# Mutating a minibinder against a DUF3060 protein

The target is a DUF3060 domain-containing protein from Mycobacteriaceae. Its binding site spans several strands, their adjoining loops and a helical patch.

Target sequence: MNWTTVAGALATCVVTIAVTPAAPPPAAHAKNGDTHVTGQGLEQTLDCNESTLIVNGTSNIVTAKGTCWAVTVMGSSNTVVADTVVNDITVYGWDATVFYKNGDPFIWDRGRELGMVNRIQRVGP

Starting binder, 74 residues: SRRRYFKRLQKDFLEDLLANGVDPETVSELIAAADDADDDDDVAAATKLIASTLGLSLKDFFTALGIFADAKNQ

All structures and binding outcomes here are computed predictions, not experimental measurements. Each trial mutates the parent, meaning the best binder so far.

## Trial 1: glutamate in place of Asp40

Asp40, in binder helix 3, forms a salt bridge with target Arg110. Is this mutation's predicted effect on affinity positive, negative or null?

Result: Positive. The pose shifts, and Glu40 keeps the bridge while hydrogen-bonding to target Tyr92, probably thanks to its longer reach. Glu40 is carried forward.

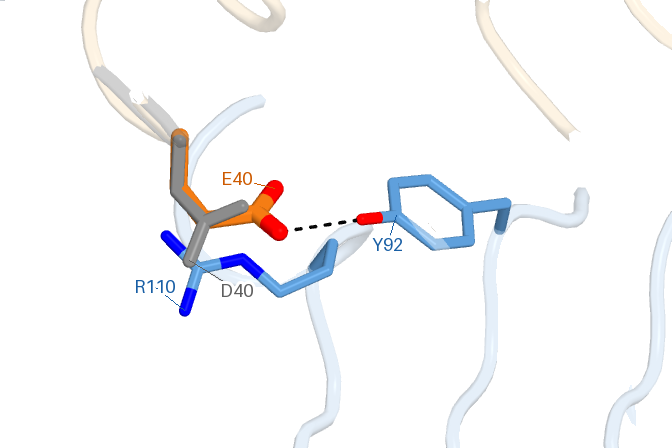
Glutamate (orange) in place of Asp40 (gray, overlaid on the new pose), with target Tyr92 and Arg110 (blue). Dashes in these pictures mark polar contacts in a single prediction; a bond that most other predictions lack is treated as absent in the text.

## Trial 2: serine in place of Ala44, asparagine in place of Asp70

Ala44 rests on target Leu114; Asp70, in helix 4, touches target Gly39 and hydrogen-bonds to Gln40. Briefly, how does this pair change predicted binding?

Result: It erodes binding sharply. In a shifted pose, Ser44 only grazes the target and Asn70 loses Gln40. Either loss could be responsible.

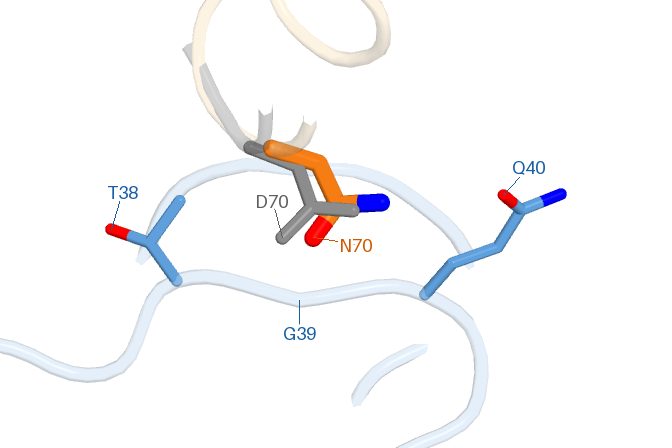
Asparagine in place of Asp70, with target Thr38, Gly39 and Gln40.

## Trial 3: phenylalanine in place of Leu49, valine in place of Phe62

Leu49 touches target Trp3; Phe62, in helix 4, nestles among target Tyr92, Gly93, Trp94, Leu114 and Met116. If the budget covers only improved binders, does this variant qualify?

Result: It doesn't; predicted binding falls steeply. No reliable pose emerges. Valine may underfill the hydrophobic patch, though Phe49 could also contribute.

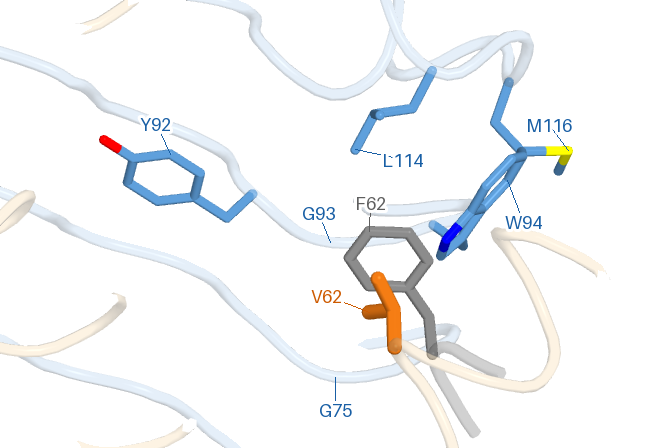
Valine in place of Phe62, with target Tyr92, Trp94, Leu114 and Met116.

## Trial 4: proline in place of Arg2, arginine in place of Lys48

Arg2, in helix 1, touches target Thr72 and Thr90 and forms a salt bridge with Asp88; Lys48, in helix 3, grazes target Leu114. What is the expected affinity change?

Result: An increase. The pose shifts: Pro2 keeps only Thr90, Arg48 lies against Leu114 and hydrogen-bonds to target Glu113's backbone, and binder Leu9 reaches target Met74. These gains may outweigh the lost bridge. Both mutations are carried forward.

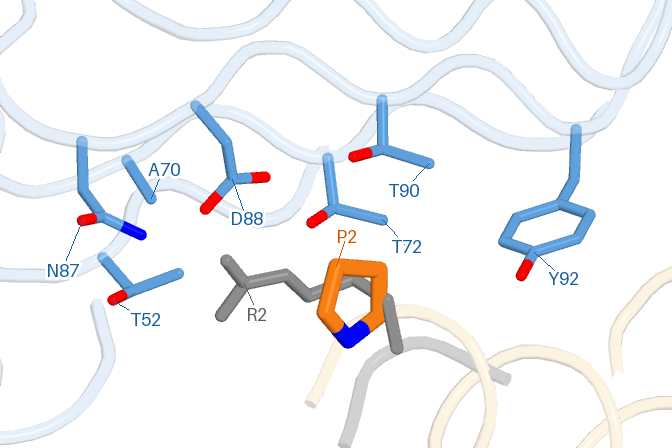
Proline in place of Arg2, with target Thr72, Asp88 and Thr90.

## Trial 5: arginine in place of Phe62, proline in place of Gly66

Phe62 fills the hydrophobic patch, while Gly66 skims target Asn56, Gly57, Thr58 and Gly75. Would these mutations make the modelled complex more or less stable?

Result: Much less stable, with no dependable pose. Burying a charge and putting proline within helix 4 are both plausible causes.

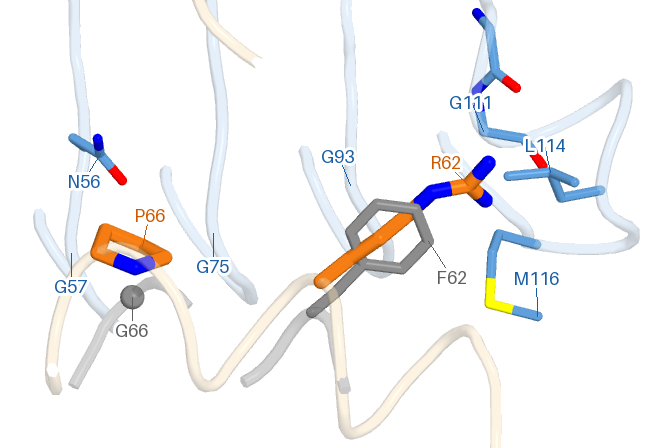
Arginine and proline in place of Phe62 and Gly66, overlaid on the parent's pose, with target Asn56, Leu114 and Met116.

## Trial 6: histidine in place of Arg3, tryptophan in place of Phe6

In helix 1, Arg3 brushes target Tyr92, and Phe6 lies against target Met74 and Tyr92. Is this variant a stronger or weaker candidate?

Result: Far weaker, the prediction suggests, and its placement is uncertain. Tryptophan may be too bulky, or losing arginine may matter.

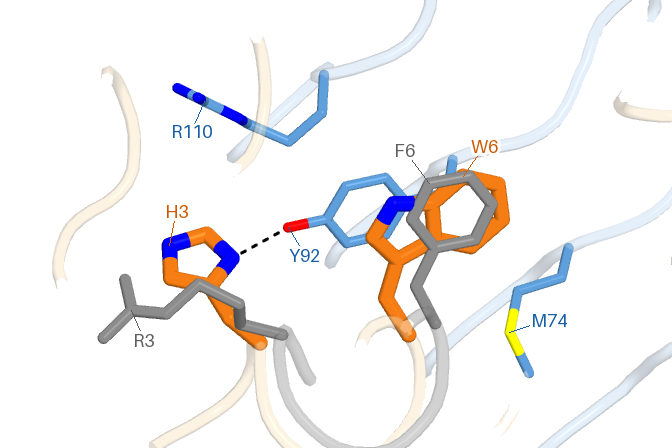
Histidine and tryptophan in place of Arg3 and Phe6, with target Met74, Tyr92 and Arg110.

## Trial 7: alanine in place of Arg3

Arg3 has only glancing contact with target Tyr92. Is the computed effect on affinity positive, negative or null?

Result: Strongly negative. Ala3 still grazes Tyr92, and binder Glu40 even adds contacts with target Trp108 and Arg110. The contacts do not explain the loss.

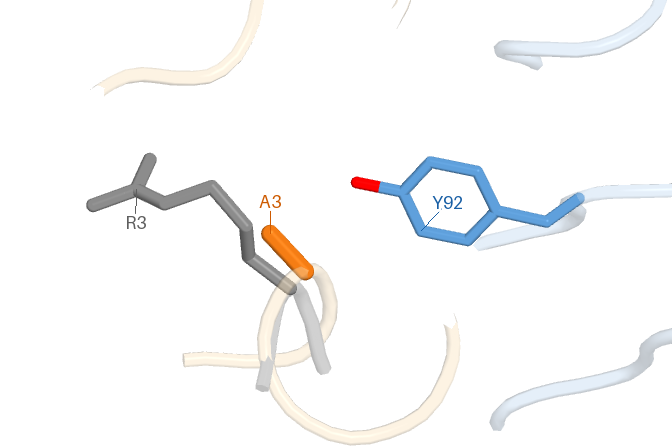
Alanine in place of Arg3, with target Tyr92.

## Trial 8: serine in place of Asp70

In this parent, Asp70 touches just target Gly39. How does serine change predicted binding?

Result: It leaves binding about as is. Ser70 keeps Gly39 and hydrogen-bonds to target Gln40's backbone, so the negative charge seems dispensable. The parent stays.

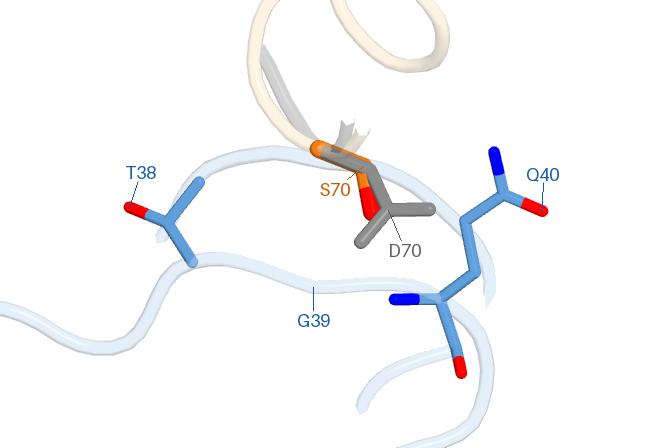
Serine in place of Asp70, with target Thr38, Gly39 and Gln40.

## Trial 9: tyrosine in place of Phe6

Phe6 sits against target Met74 and Tyr92. Does tyrosine qualify for a budget reserved for improvements?

Result: It doesn't; predicted binding is flat. Tyr6 keeps both partners, and its hydroxyl apparently adds little.

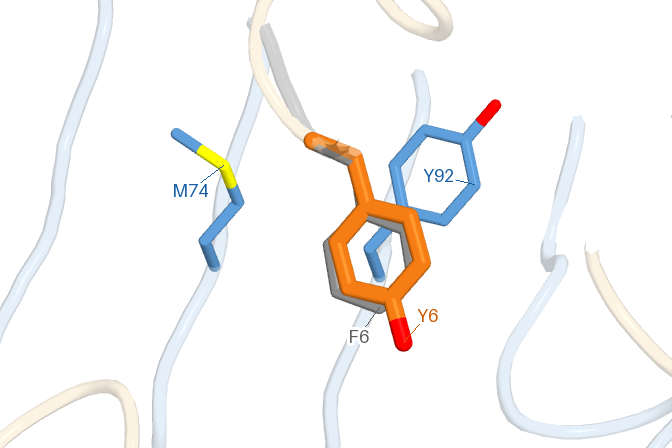
Tyrosine in place of Phe6, with target Met74 and Tyr92.

## Trial 10: alanine in place of Val43, proline in place of Ala69

Val43, in helix 3, skims target Tyr92; Ala69 rests on target Asn56. What affinity change is expected?

Result: A large decrease. Ala43 has no stable contact and Pro69 only light ones. Despite new backbone hydrogen bonds nearby, binder Tyr5, Asp70 and Asn73 lose packing. Proline may distort helix 4, but it is not tested alone.

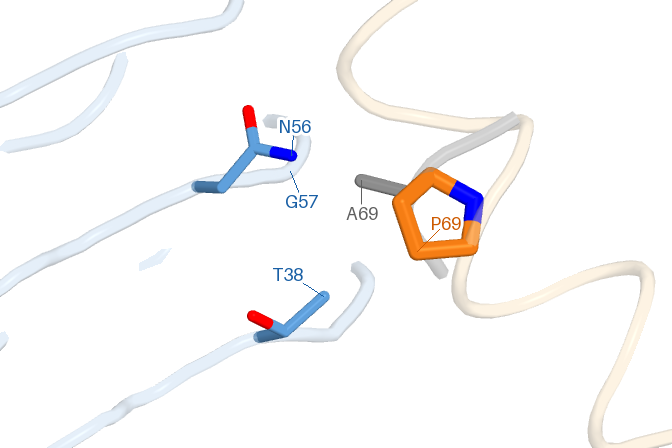
Proline in place of Ala69, with target Thr38, Asn56 and Gly57.

## Trial 11: leucine in place of Arg3

Arg3 scarcely reaches target Tyr92. With leucine, would the modelled complex be more or less stable?

Result: Much less stable, although Leu3 gains a backbone hydrogen bond to Tyr92 and binder Pro2 now touches that residue. Since alanine also fares badly, arginine may contribute through charge or the binder's own fold.

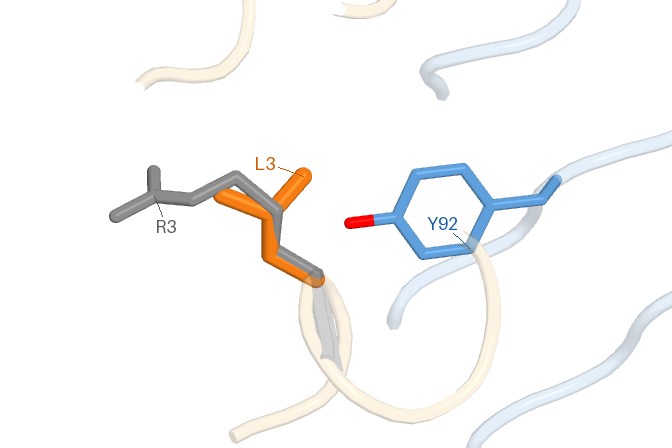
Leucine in place of Arg3, with target Tyr92.

## Trial 12: tryptophan in place of Glu40, arginine in place of Phe62

Glu40 links target Tyr92 and Arg110; Phe62 occupies the patch around target Trp94. Is this a stronger or weaker candidate?

Result: Far weaker by prediction, with no trustworthy pose. Tryptophan cannot keep the salt bridge, and arginine brings charge to a nonpolar surface; either might suffice.

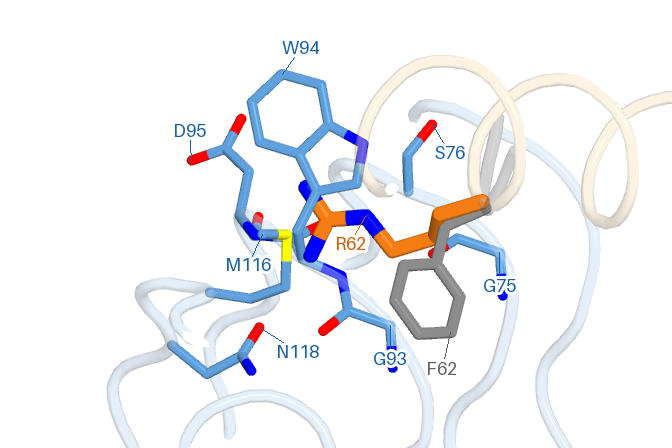
Arginine in place of Phe62, overlaid on the parent's pose, with target Gly93, Trp94 and Met116.

## Trial 13: aspartate in place of Thr63, glutamate in place of Asp70

Thr63, in helix 4, hydrogen-bonds to target Ser76 and Trp94; Asp70 touches target Gly39. Is the predicted effect on affinity positive, negative or null?

Result: Strongly negative. Yet Asp63 keeps both bonds, and Glu70 adds hydrogen bonds to target Thr58. The contacts offer no explanation; stripping water from the carboxylates may be costly.

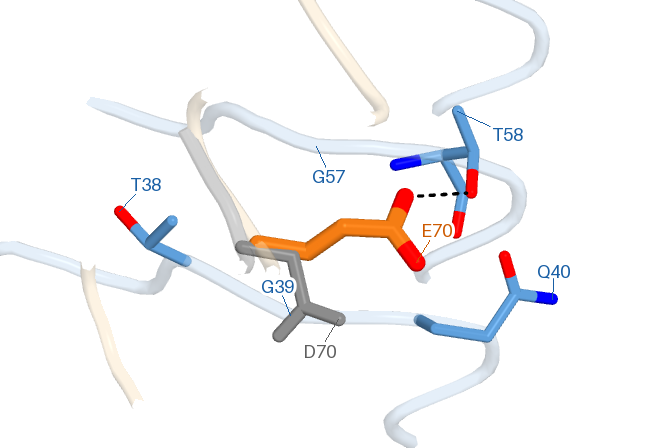
Glutamate in place of Asp70, with target Gly39, Gln40 and Thr58.

## Trial 14: aspartate in place of Tyr5, phenylalanine in place of Asp70

Tyr5, in helix 1, hydrogen-bonds to target Asp34 and lies across Ile54, Thr72 and Met74; Asp70 meets target Gly39. How does predicted binding change?

Result: The pair boosts binding. Asp5 only brushes Ile54 and Met74, while Phe70 spreads over target Thr38, Gly39 and Gln40. The new ring may repay the lost packing, though neither mutation is isolated. Both are carried forward.

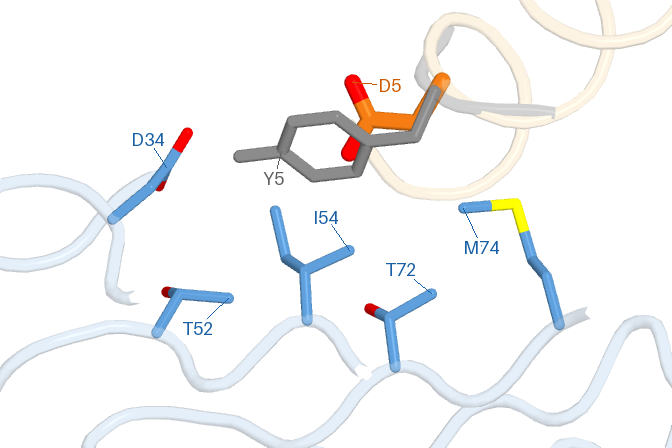
Aspartate in place of Tyr5, with target Asp34, Ile54, Thr72 and Met74.

## Trial 15: lysine in place of Pro2

Pro2 rests on target Thr90. If only improvements are funded, does lysine qualify?

Result: It doesn't; predicted binding drops sharply. Lys2 keeps Thr90 and adds target Thr72 and a salt bridge to Asp88, so contacts do not account for this. Proline's rigidity may suit the start of helix 1.

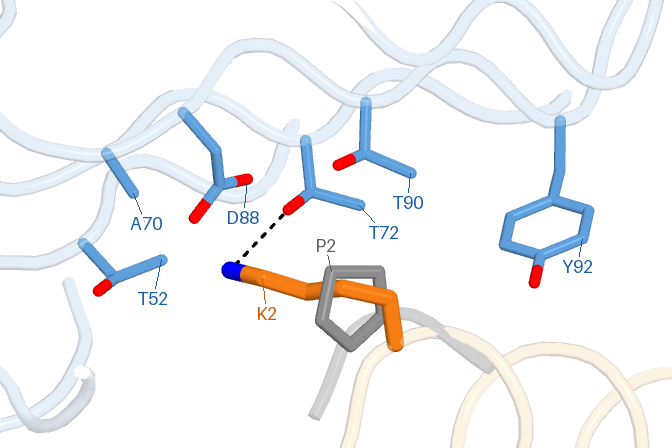
Lysine in place of Pro2, with target Thr72, Asp88 and Thr90.

## Trial 16: lysine in place of Arg48, histidine in place of Phe70

Arg48 engages target Leu114 and Glu113's backbone; Phe70 covers target Thr38 through Gln40. What is the expected affinity change?

Result: None to speak of. Lys48 keeps Leu114, and His70 keeps Gly39 and Gln40, suggesting that these similar side chains preserve enough packing. The parent stays.

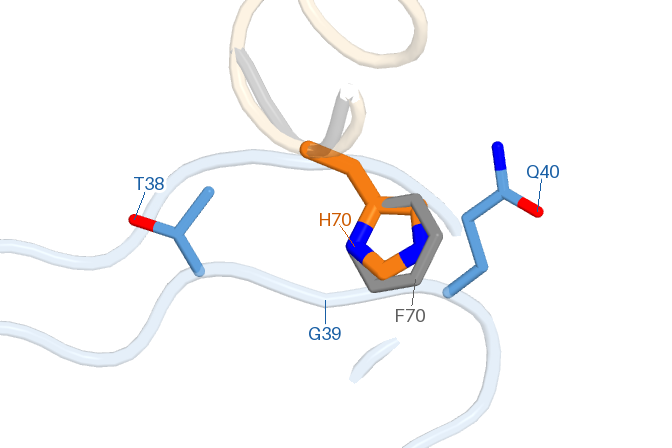
Histidine in place of Phe70, with target Thr38, Gly39 and Gln40.

## Trial 17: leucine in place of Asn73

Asn73, near the end of helix 4, touches target Thr38. Would leucine make the modelled complex more or less stable?

Result: About equally stable. Leu73 makes the same contact, so polarity seems unimportant here. Asn73 is retained.

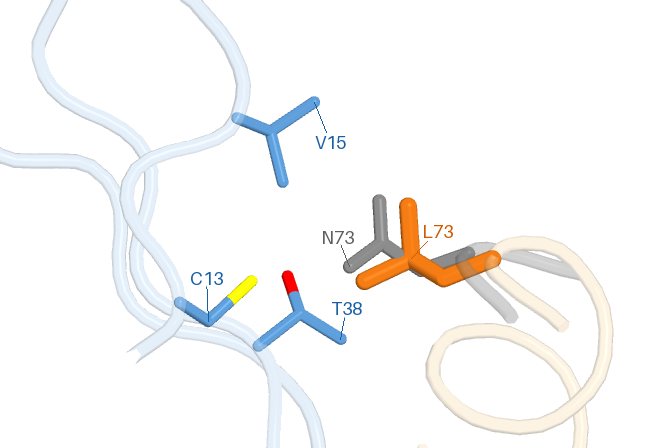
Leucine in place of Asn73, with target Cys13, Val15 and Thr38.

## Trial 18: tyrosine in place of Phe6, histidine in place of Arg48

Phe6 contacts target Met74 and Tyr92; Arg48 reaches target Glu113 and Leu114. Is this candidate stronger or weaker?

Result: Far weaker, the prediction suggests. The pose shifts; Tyr6 keeps its partners, but His48 loses the backbone hydrogen bond and hardly reaches Leu114. Because Tyr6 alone is neutral in an earlier parent, the shorter histidine is the likelier cause.

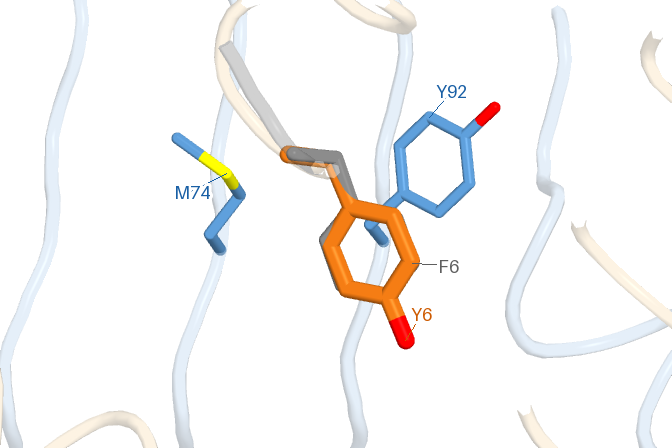
Tyrosine in place of Phe6, with target Met74 and Tyr92.

## What this target wants from a binder

The best design comes from trial 14 and carries Pro2, Asp5, Glu40, Arg48 and Phe70. It is predicted to bind far better than the start, with a confidently modelled interface.

Final sequence: SPRRDFKRLQKDFLEDLLANGVDPETVSELIAAADDADDEDDVAAATRLIASTLGLSLKDFFTALGIFAFAKNQ

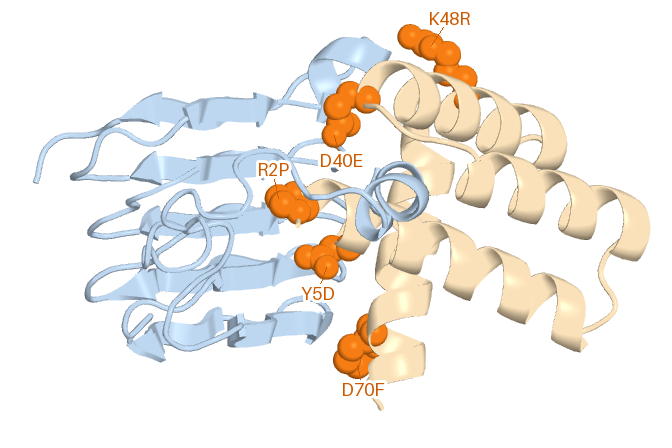
The final complex, with the target pale blue, the binder pale orange and the mutated side chains as orange spheres.

The predictions favor a hydrophobic center: binder Phe62 and Leu58 against target Trp94, Leu114 and Met116, with binder Phe6 and Leu9 on target Met74. Around it, they favor glutamate at binder position 40 to reach target Tyr92 and Arg110, a long, positively charged side chain at 48, proline at 2 and arginine at 3, despite its scant contact. Position 70 accommodates a ring over target Gly39 and Gln40, while tyrosine at 6 and leucine at 73 are each tolerated alone.

They disfavor lysine at 2 and alanine or leucine at 3. Paired mutations also argue, less directly, against valine or arginine at 62, proline within helix 4 and histidine at 48. An extra hydrogen bond or salt bridge does not by itself ensure better predicted binding.